Researcher: The target is a J domain-containing protein from Vigna, possibly just one domain of it: MFARRNAEEKFKQGNIKGAITCATMAKTLDPKVDGIDETILAYKIHRAVMKKRGNGTTNWYKVLGIRKGFEDDIENIKMQRNKLVVMLNPTKNASVATWGAFRLIYEAWAQLSDPNYQNVNLRRKMRPRRNKITKSACVRCRKWC

The starting design is a helical minibinder: SEEEAELLENIRLIAFLYSVQIEANGPEELDLEAFRAELSEMISQVIPEMTEEDKAELFEVGRNAPSADQAFEDALAFLKEYVNQ

Computed backbone of the complex, before any changes:
Amino acid sequence: MFARRNAEEKFKQGNIKGAITCATMAKTLDPKVDGIDETILAYKIHRAVMKKRGNGTTNWYKVLGIRKGFEDDIENIKMQRNKLVVMLNPTKNASVATWGAFRLIYEAWAQLSDPNYQNVNLRRKMRPRRNKITKSACVRCRKWC
Amino acid sequence: SEEEAELLENIRLIAFLYSVQIEANGPEELDLEAFRAELSEMISQVIPEMTEEDKAELFEVGRNAPSADQAFEDALAFLKEYVNQ
Repeated sequence: MFARRNAEEKFKQGNIKGAITCATMAKTLDPKVDGIDETILAYKIHRAVMKKRGNGTTNWYKVLGIRKGFEDDIENIKMQRNKLVVMLNPTKNASVATWGAFRLIYEAWAQLSDPNYQNVNLRRKMRPRRNKITKSACVRCRKWC
Repeated sequence: SEEEAELLENIRLIAFLYSVQIEANGPEELDLEAFRAELSEMISQVIPEMTEEDKAELFEVGRNAPSADQAFEDALAFLKEYVNQ
């Protein structure tokens, strides 16, 4: 109970990594504490938004827990959305992070279901990278292998 | 205003929860007491003045929708009209 309350205080202070550590410890000490899994998940969703891509954008696939290679599987994305919505229902938990995490799930779905977002992502996957051609590489392959 | 934008965002979240439950469980799950209690509690946090009769009407809007996507739009439209009265 004290570790769970300490996790909530760390989250309020913006220390999301510390909040995850404390909540994980609380779960380890008492796995039956009510709402602990949902609390840890809520914190991890907020952390996923904080960890921007190298270009400064949010990886909305990571927010939904979509593994690399599955970004074009819309049915898997819907299944992950549904799972997270059930777990993060604001009425089921006592975490200050829950409403914000639920809002982030909606935002992730809104972004990933946008045809423009999907078209850019699908186009990137459907255009395999061109082989780099250097003078040295061309000696062994006279054409684009 | 900032308050109006937050209200609009929160009613979108209500409609979102609603549509996800329909897609995951089918529209007949909207009759389950547990789901109605969950959705009712979320509504009460956002629109505390909404009566049980109005909530029941919202549930029927979603149940009668031909798809989860349409249930989202219909529920959102219902809630927008309700808060603009």

Where do they meet?

Modeller: Binder helices 1 and 2 cover a helical surface where the target's Val85, Trp99, Phe102 and Tyr106 lie alongside its basic Lys78, Arg81 and Arg103. Every structure here, and every verdict on binding, comes from computation rather than measurement. Each trial modifies the reference, meaning the best design so far.

Researcher: What happens with p.Phe16Tyr and p.Glu38Ser? Phe16, on helix 1, touches target Arg81, Val85, Phe102, Ile105, Tyr106 and Trp109. Glu38, on helix 2, hydrogen-bonds to target Asn89.

Modeller: The pair is predicted to be severely damaging, and no reliable complex emerges. Tyrosine's hydroxyl may fit poorly in that largely nonpolar pocket, but the two effects cannot be separated.

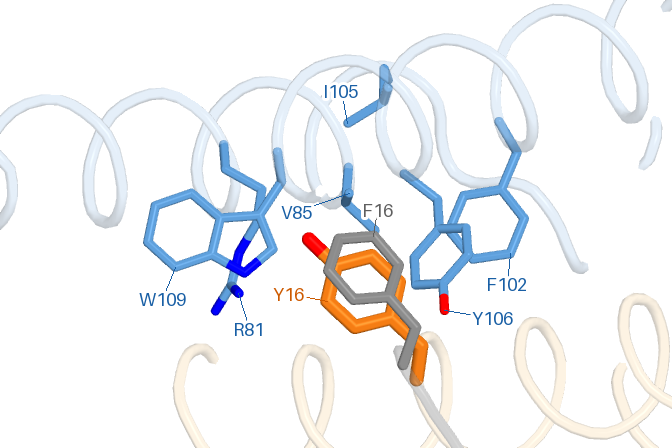
The binder's p.Phe16Tyr, old side chain gray and new orange, with target residues including Phe102 and Tyr106 in blue. Each close-up shows one of several predicted models, with close polar atoms joined by dashes; the text follows the consensus of the predictions, so the two can differ.

Researcher: And p.Asn10Glu, p.Arg12Ala and p.Leu13Arg, all on helix 1? Asn10 hydrogen-bonds to target Arg103, Arg12 rests on target Tyr106, and Leu13 touches both, plus Trp99 and Phe102.

Modeller: Predicted binding diminishes sharply, with no dependable placement. Burying a charge among aromatic rings at position 13 is one plausible cause.

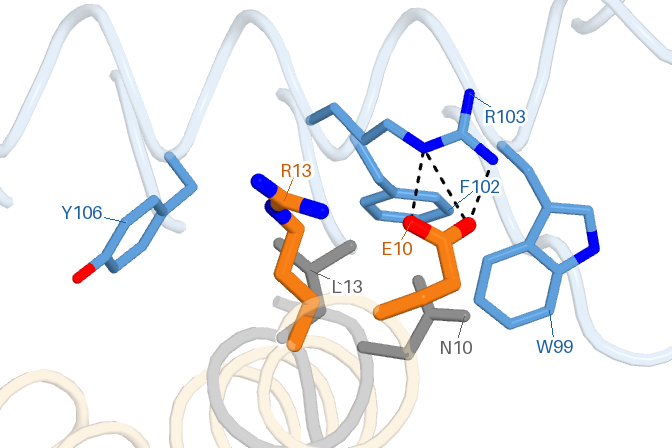
Substitutions p.Leu13Arg and p.Asn10Glu beside target Trp99, Phe102, Arg103 and Tyr106.

Researcher: What about p.Leu13Val with p.Val20Ile? Leu13 sits in that aromatic cluster, while Val20, further along helix 1, meets target Arg81, Asn82 and Val85.

Modeller: Together they are predicted to be damaging. The binder shifts, and although Ile20 keeps the same partners, binder Val13 and Phe72 are out of contact with target Tyr106. Valine may be too short.

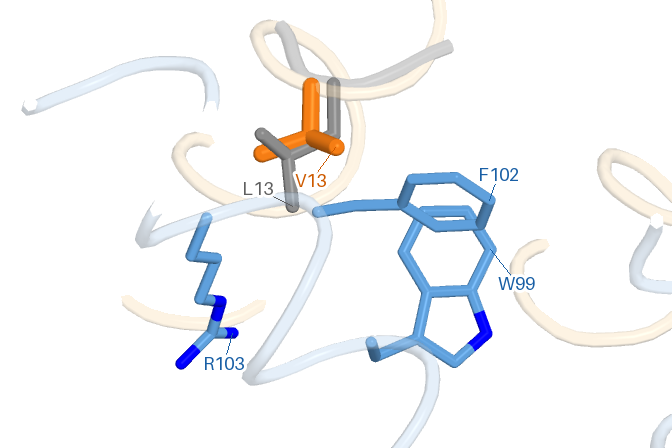
Substitution p.Leu13Val near target Trp99, Phe102 and Arg103, with the old binder overlaid on the new pose.

Researcher: Take p.Glu9Gly, p.Leu13Phe and p.Glu38Asp. Glu9, on helix 1, lies against target Arg103, Leu13 against the aromatics, and Glu38 against target Asn89.

Modeller: This set is predicted to diminish binding greatly and yields no credible complex. Glycine could loosen the helix, or phenylalanine could crowd its neighbours.

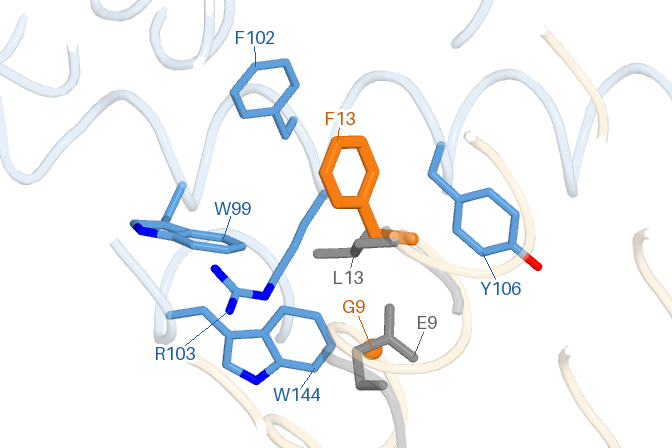
Substitutions p.Leu13Phe and p.Glu9Gly with target Trp99, Phe102, Arg103 and Tyr106.

Researcher: How does p.Glu23Ser fare alone? Glu23, on helix 1, forms salt bridges with target Lys78 and Arg81.

Modeller: It is predicted to be highly damaging, leaving the binder's position uncertain. Serine is short and neutral, so the lost charge pairing is the likely explanation.

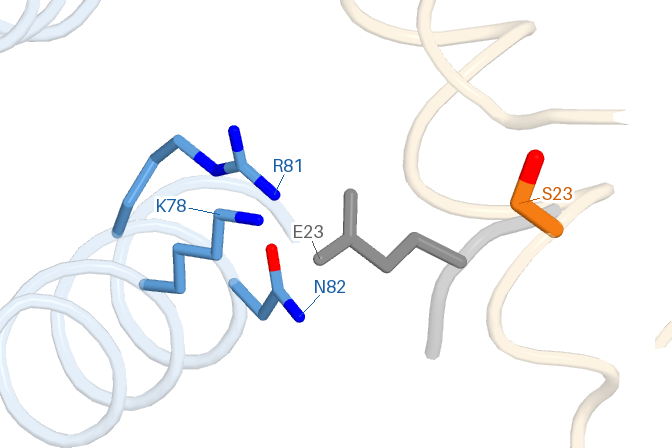
The p.Glu23Ser variant laid onto the earlier pose, by target Lys78, Arg81 and Asn82.

Researcher: And p.Glu9Arg, where the glutamate adjoins target Arg103?

Modeller: Modelled binding diminishes steeply, with no trustworthy arrangement. The substitution puts one positive charge beside another, which suggests repulsion.

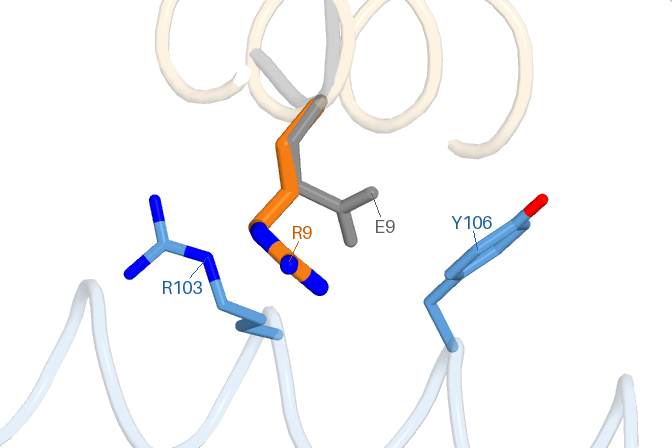
The p.Glu9Arg variant laid onto the earlier pose, near target Arg103 and Tyr106.

Researcher: Consider p.Val20His, p.Glu38Thr and p.Met42Leu. Val20 contacts target Arg81, Asn82 and Val85, Glu38 bonds to target Asn89, and Met42, on helix 2, nestles against target Pro90, Trp99 and Phe102.

Modeller: The combination is predicted to be very damaging, and the binder finds no convincing seat. Histidine may be too bulky and polar, or leucine may lack methionine's flexible reach.

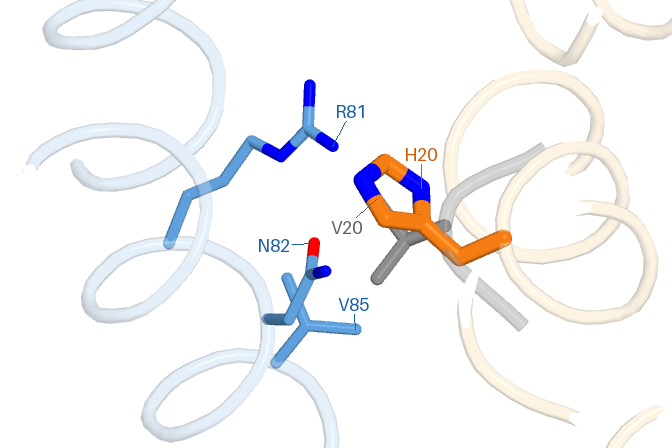
Substitution p.Val20His, laid onto the earlier pose, facing target Arg81, Asn82 and Val85.

Researcher: What of p.Asn10Leu, p.Leu13Trp and p.Phe16His? Asn10 bonds to target Arg103, while Leu13 and Phe16 share target Phe102 and Tyr106.

Modeller: A large loss of binding is predicted, without a reliable structure to inspect. Enlarging one central hydrophobic residue while making the other polar probably spoils the fit, though none is isolated.

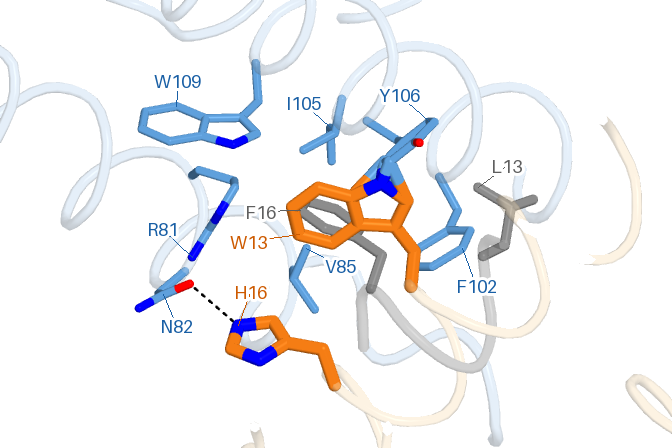
Substitutions p.Leu13Trp and p.Phe16His among target Val85, Phe102, Tyr106 and Trp109.

Researcher: Does p.Glu9Lys alter things at the contact with target Arg103?

Modeller: It is predicted to be damaging, though less so than arginine. Lys9 has no stable partner, and binder Gln45 loses its hydrogen bond to target Trp99. Both basic replacements are consistent with Arg103 preferring an acidic neighbour.

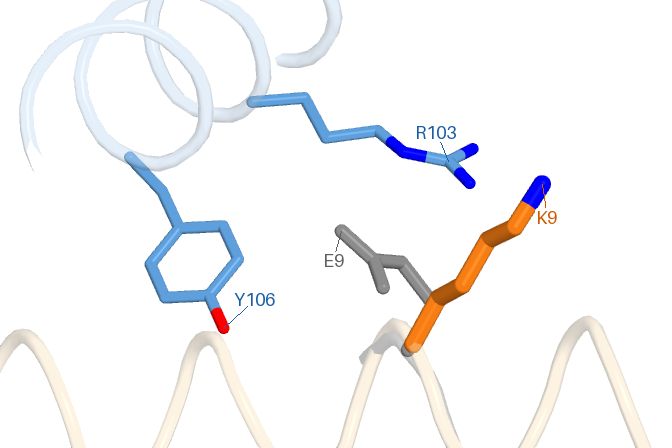
Substitution p.Glu9Lys near target Arg103 and Tyr106.

Researcher: How about p.Arg12Glu with p.Glu23Asp? Arg12 leans on target Tyr106, and Glu23 pairs with target Lys78 and Arg81.

Modeller: These are predicted to boost binding, and the design becomes the reference. Glu12 still touches Tyr106, and Asp23 keeps the salt bridge to Arg81 only. Binder Met42 gains target Thr91, while Gln45 loses its bond to Trp99. A more negative binder may suit this basic surface, but neither substitution earns separate credit.

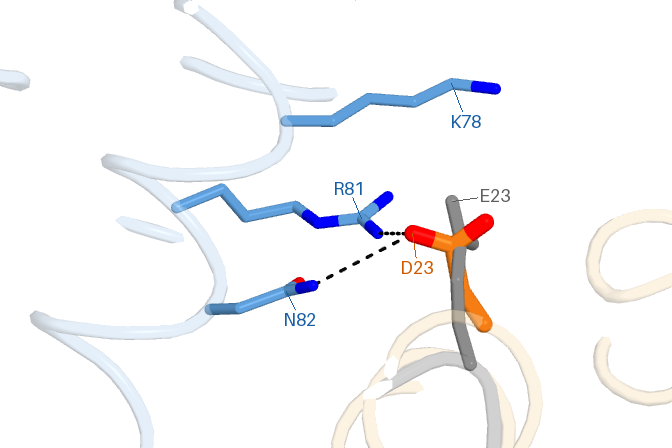
Substitution p.Glu23Asp with target Lys78, Arg81 and Asn82.

Researcher: From there, what do p.Asp23Trp, p.Glu38Gln and p.Phe72His do? Asp23 pairs with target Arg81, Glu38 now engages target Lys92 as well as Asn89, and Phe72, on helix 4, touches target Tyr106.

Modeller: They are predicted to diminish binding substantially. In a shifted pose, Trp23 meets target Asn82, Gln38 meets Pro90 and Thr91, and His72 stays on Tyr106. Binder Phe16 slips off target Ile105 and Trp109. Losing the salt bridges probably contributes, echoing serine at 23.

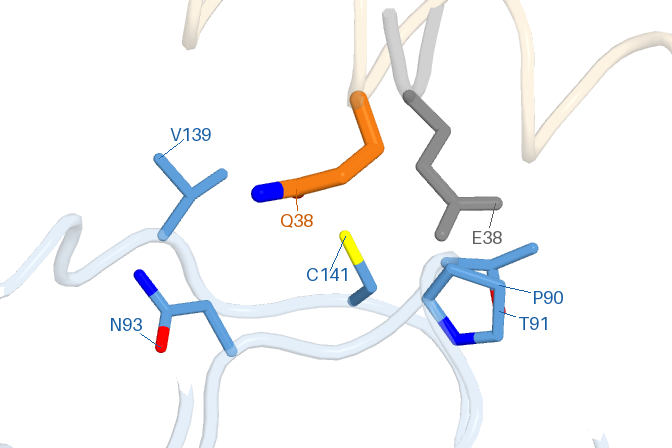
Substitution p.Glu38Gln near target Pro90 and Thr91, with the old binder overlaid on the new pose.

Researcher: And p.Asn10Glu by itself, replacing the hydrogen-bond partner of target Arg103?

Modeller: The prediction is that it is damaging. Glu10 only grazes Arg103, the binder moves, and its Glu38 loses the bonds to target Asn89 and Lys92. A nearby arginine apparently does not guarantee an acid the geometry for a salt bridge.

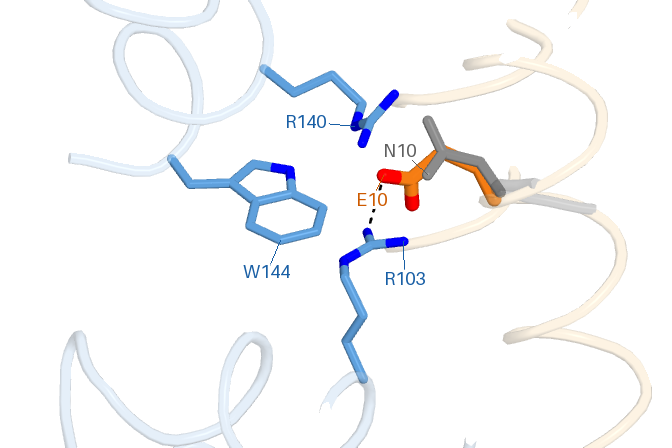
Substitution p.Asn10Glu near target Arg103, Arg140 and Trp144, with the old binder overlaid on the new pose.

Researcher: What follows from p.Leu13Pro with p.Phe16Tyr? Both original residues press against target Phe102 and Tyr106.

Modeller: The pair is predicted to be heavily damaging, with no well-defined complex. Proline lacks the backbone hydrogen a helix needs and may distort helix 1. Tyrosine's own effect remains unresolved.

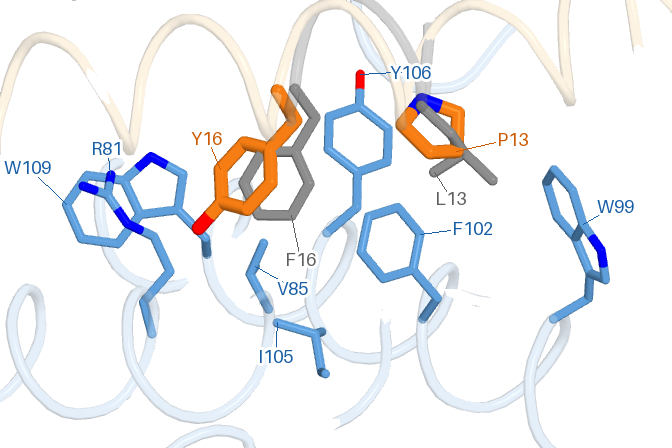
Substitutions p.Phe16Tyr and p.Leu13Pro, laid onto the earlier pose, by target Trp99, Phe102 and Tyr106.

Researcher: Now p.Leu17Asn, p.Asn25Tyr and p.Glu38Gly. On helix 1, Leu17 brushes target Val85, Asn89 and Phe102, and Asn25 has no consistent partner. Glu38 bonds to target Asn89 and Lys92.

Modeller: This set is predicted to be advantageous and is carried forward as the reference. Tyr25 reaches target Val86, while Asn17 and Gly38 make only faint contact. The pose shifts, restoring the bond from binder Gln45 to target Trp99, but Leu13 and Phe16 leave target Phe102, and Phe16 also leaves Trp109. The new tyrosine packing may help, although these mixed changes do not settle the cause. Glu38 is evidently dispensable here.

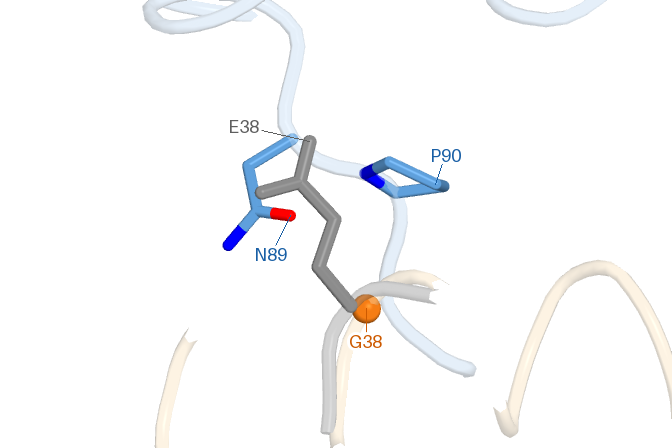
Substitution p.Glu38Gly near target Asn89 and Pro90, with the old binder overlaid on the new pose.

Researcher: What about p.Leu13Phe alone? Leu13 now touches target Trp99, Arg103 and Tyr106.

Modeller: It is predicted to diminish binding markedly. Phe13 keeps those partners, and binder Glu41 loses target Thr91. The contacts do not explain so large a drop, but a rigid ring may fit less well than leucine.

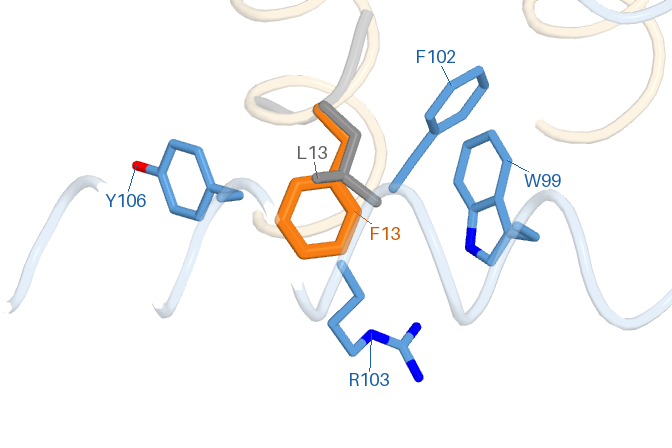
Substitution p.Leu13Phe among target Trp99, Phe102, Arg103 and Tyr106.

Researcher: And p.Phe16Leu, where the ring lies against target Arg81, Ile105 and Tyr106?

Modeller: That is predicted to be strongly damaging. Leu16 retains only Tyr106, which also picks up binder Asn17 and Val20. Leucine probably cannot span the pocket as the ring does.

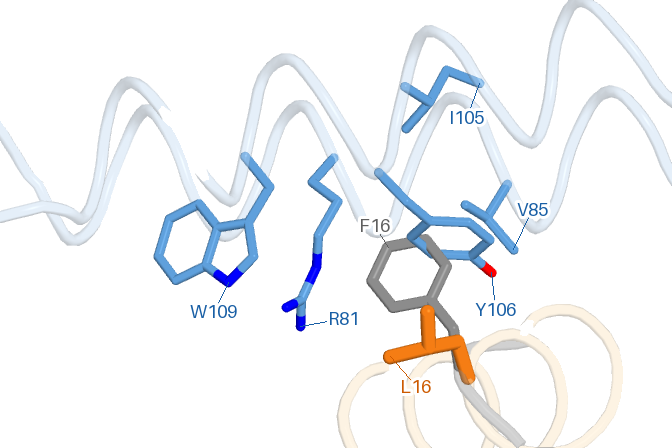
Substitution p.Phe16Leu with target Arg81, Val85, Ile105, Tyr106 and Trp109.

Researcher: How does p.Gln45Tyr do? Gln45, on helix 2, hydrogen-bonds to target Trp99.

Modeller: Predicted binding diminishes. Tyr45 rests against Trp99 without the hydrogen bond, suggesting that ring contact is a poor exchange for it.

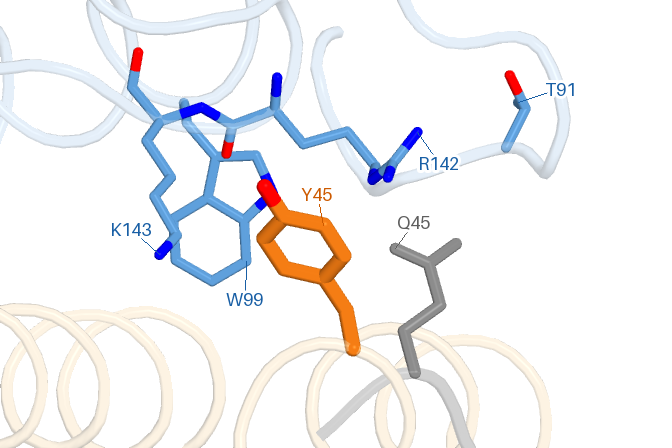
Substitution p.Gln45Tyr near target Thr91 and Trp99.

Researcher: And p.Asn10Arg? In this reference, Asn10 lies against target Trp99.

Modeller: It is predicted to boost binding, so it joins the reference. Arg10 keeps Trp99 and adds target Trp144. Its long chain and flat, positive tip may favor tryptophan rings in a way that glutamate cannot.

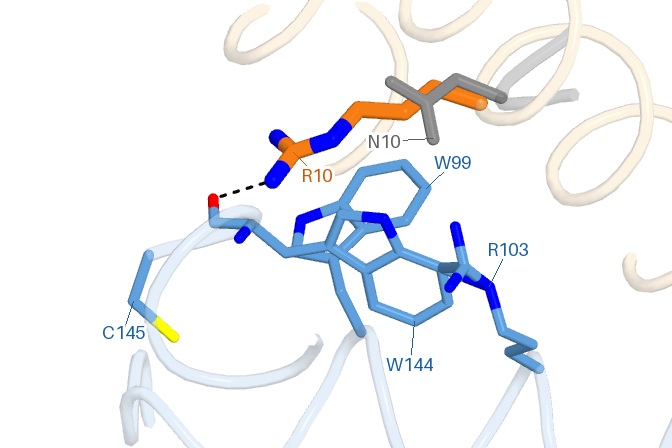
Substitution p.Asn10Arg with target Trp99, Arg103 and Trp144.

Researcher: Which design is best overall?

Modeller: That one, carrying p.Asn10Arg, p.Arg12Glu, p.Leu17Asn, p.Glu23Asp, p.Asn25Tyr and p.Glu38Gly. It is predicted to bind far better than the start, with a confidently modelled interface: SEEEAELLERIELIAFNYSVQIDAYGPEELDLEAFRAGLSEMISQVIPEMTEEDKAELFEVGRNAPSADQAFEDALAFLKEYVNQ

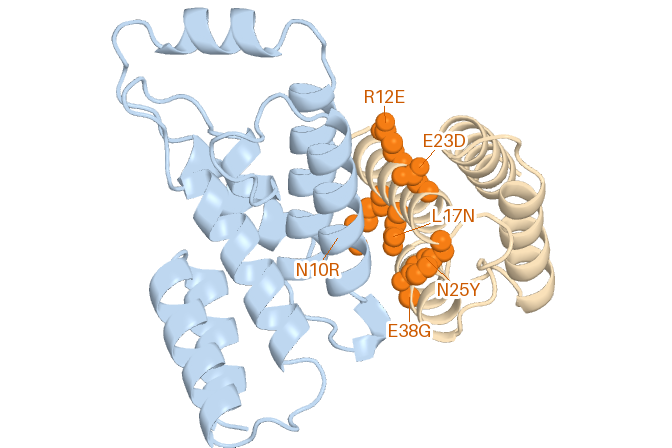
The whole final complex, target pale blue and binder pale orange, with side chains that differ from the start as orange spheres.

Researcher: So what does this target want from a binder?

Modeller: The predictions favor a closely fitted hydrophobic core: binder Leu13 against target Trp99, Phe102 and Tyr106, and Phe16 against target Arg81, Val85, Ile105 and Tyr106. Binder Val20 and Met42 flank it, though neither is tested alone.

Around that core, they favor acids at binder positions 9 and 23, facing target Arg103 and Arg81, arginine at 10 to reach the tryptophans, and glutamine at 45 to bond with Trp99. Glu12, Asn17, Tyr25 and Gly38 have support only in combination.

They argue against resizing Leu13, shrinking Phe16, placing a positive charge at 9 or glutamate at 10, removing the acid at 23, and trading the hydrogen bond at 45 for an aromatic contact.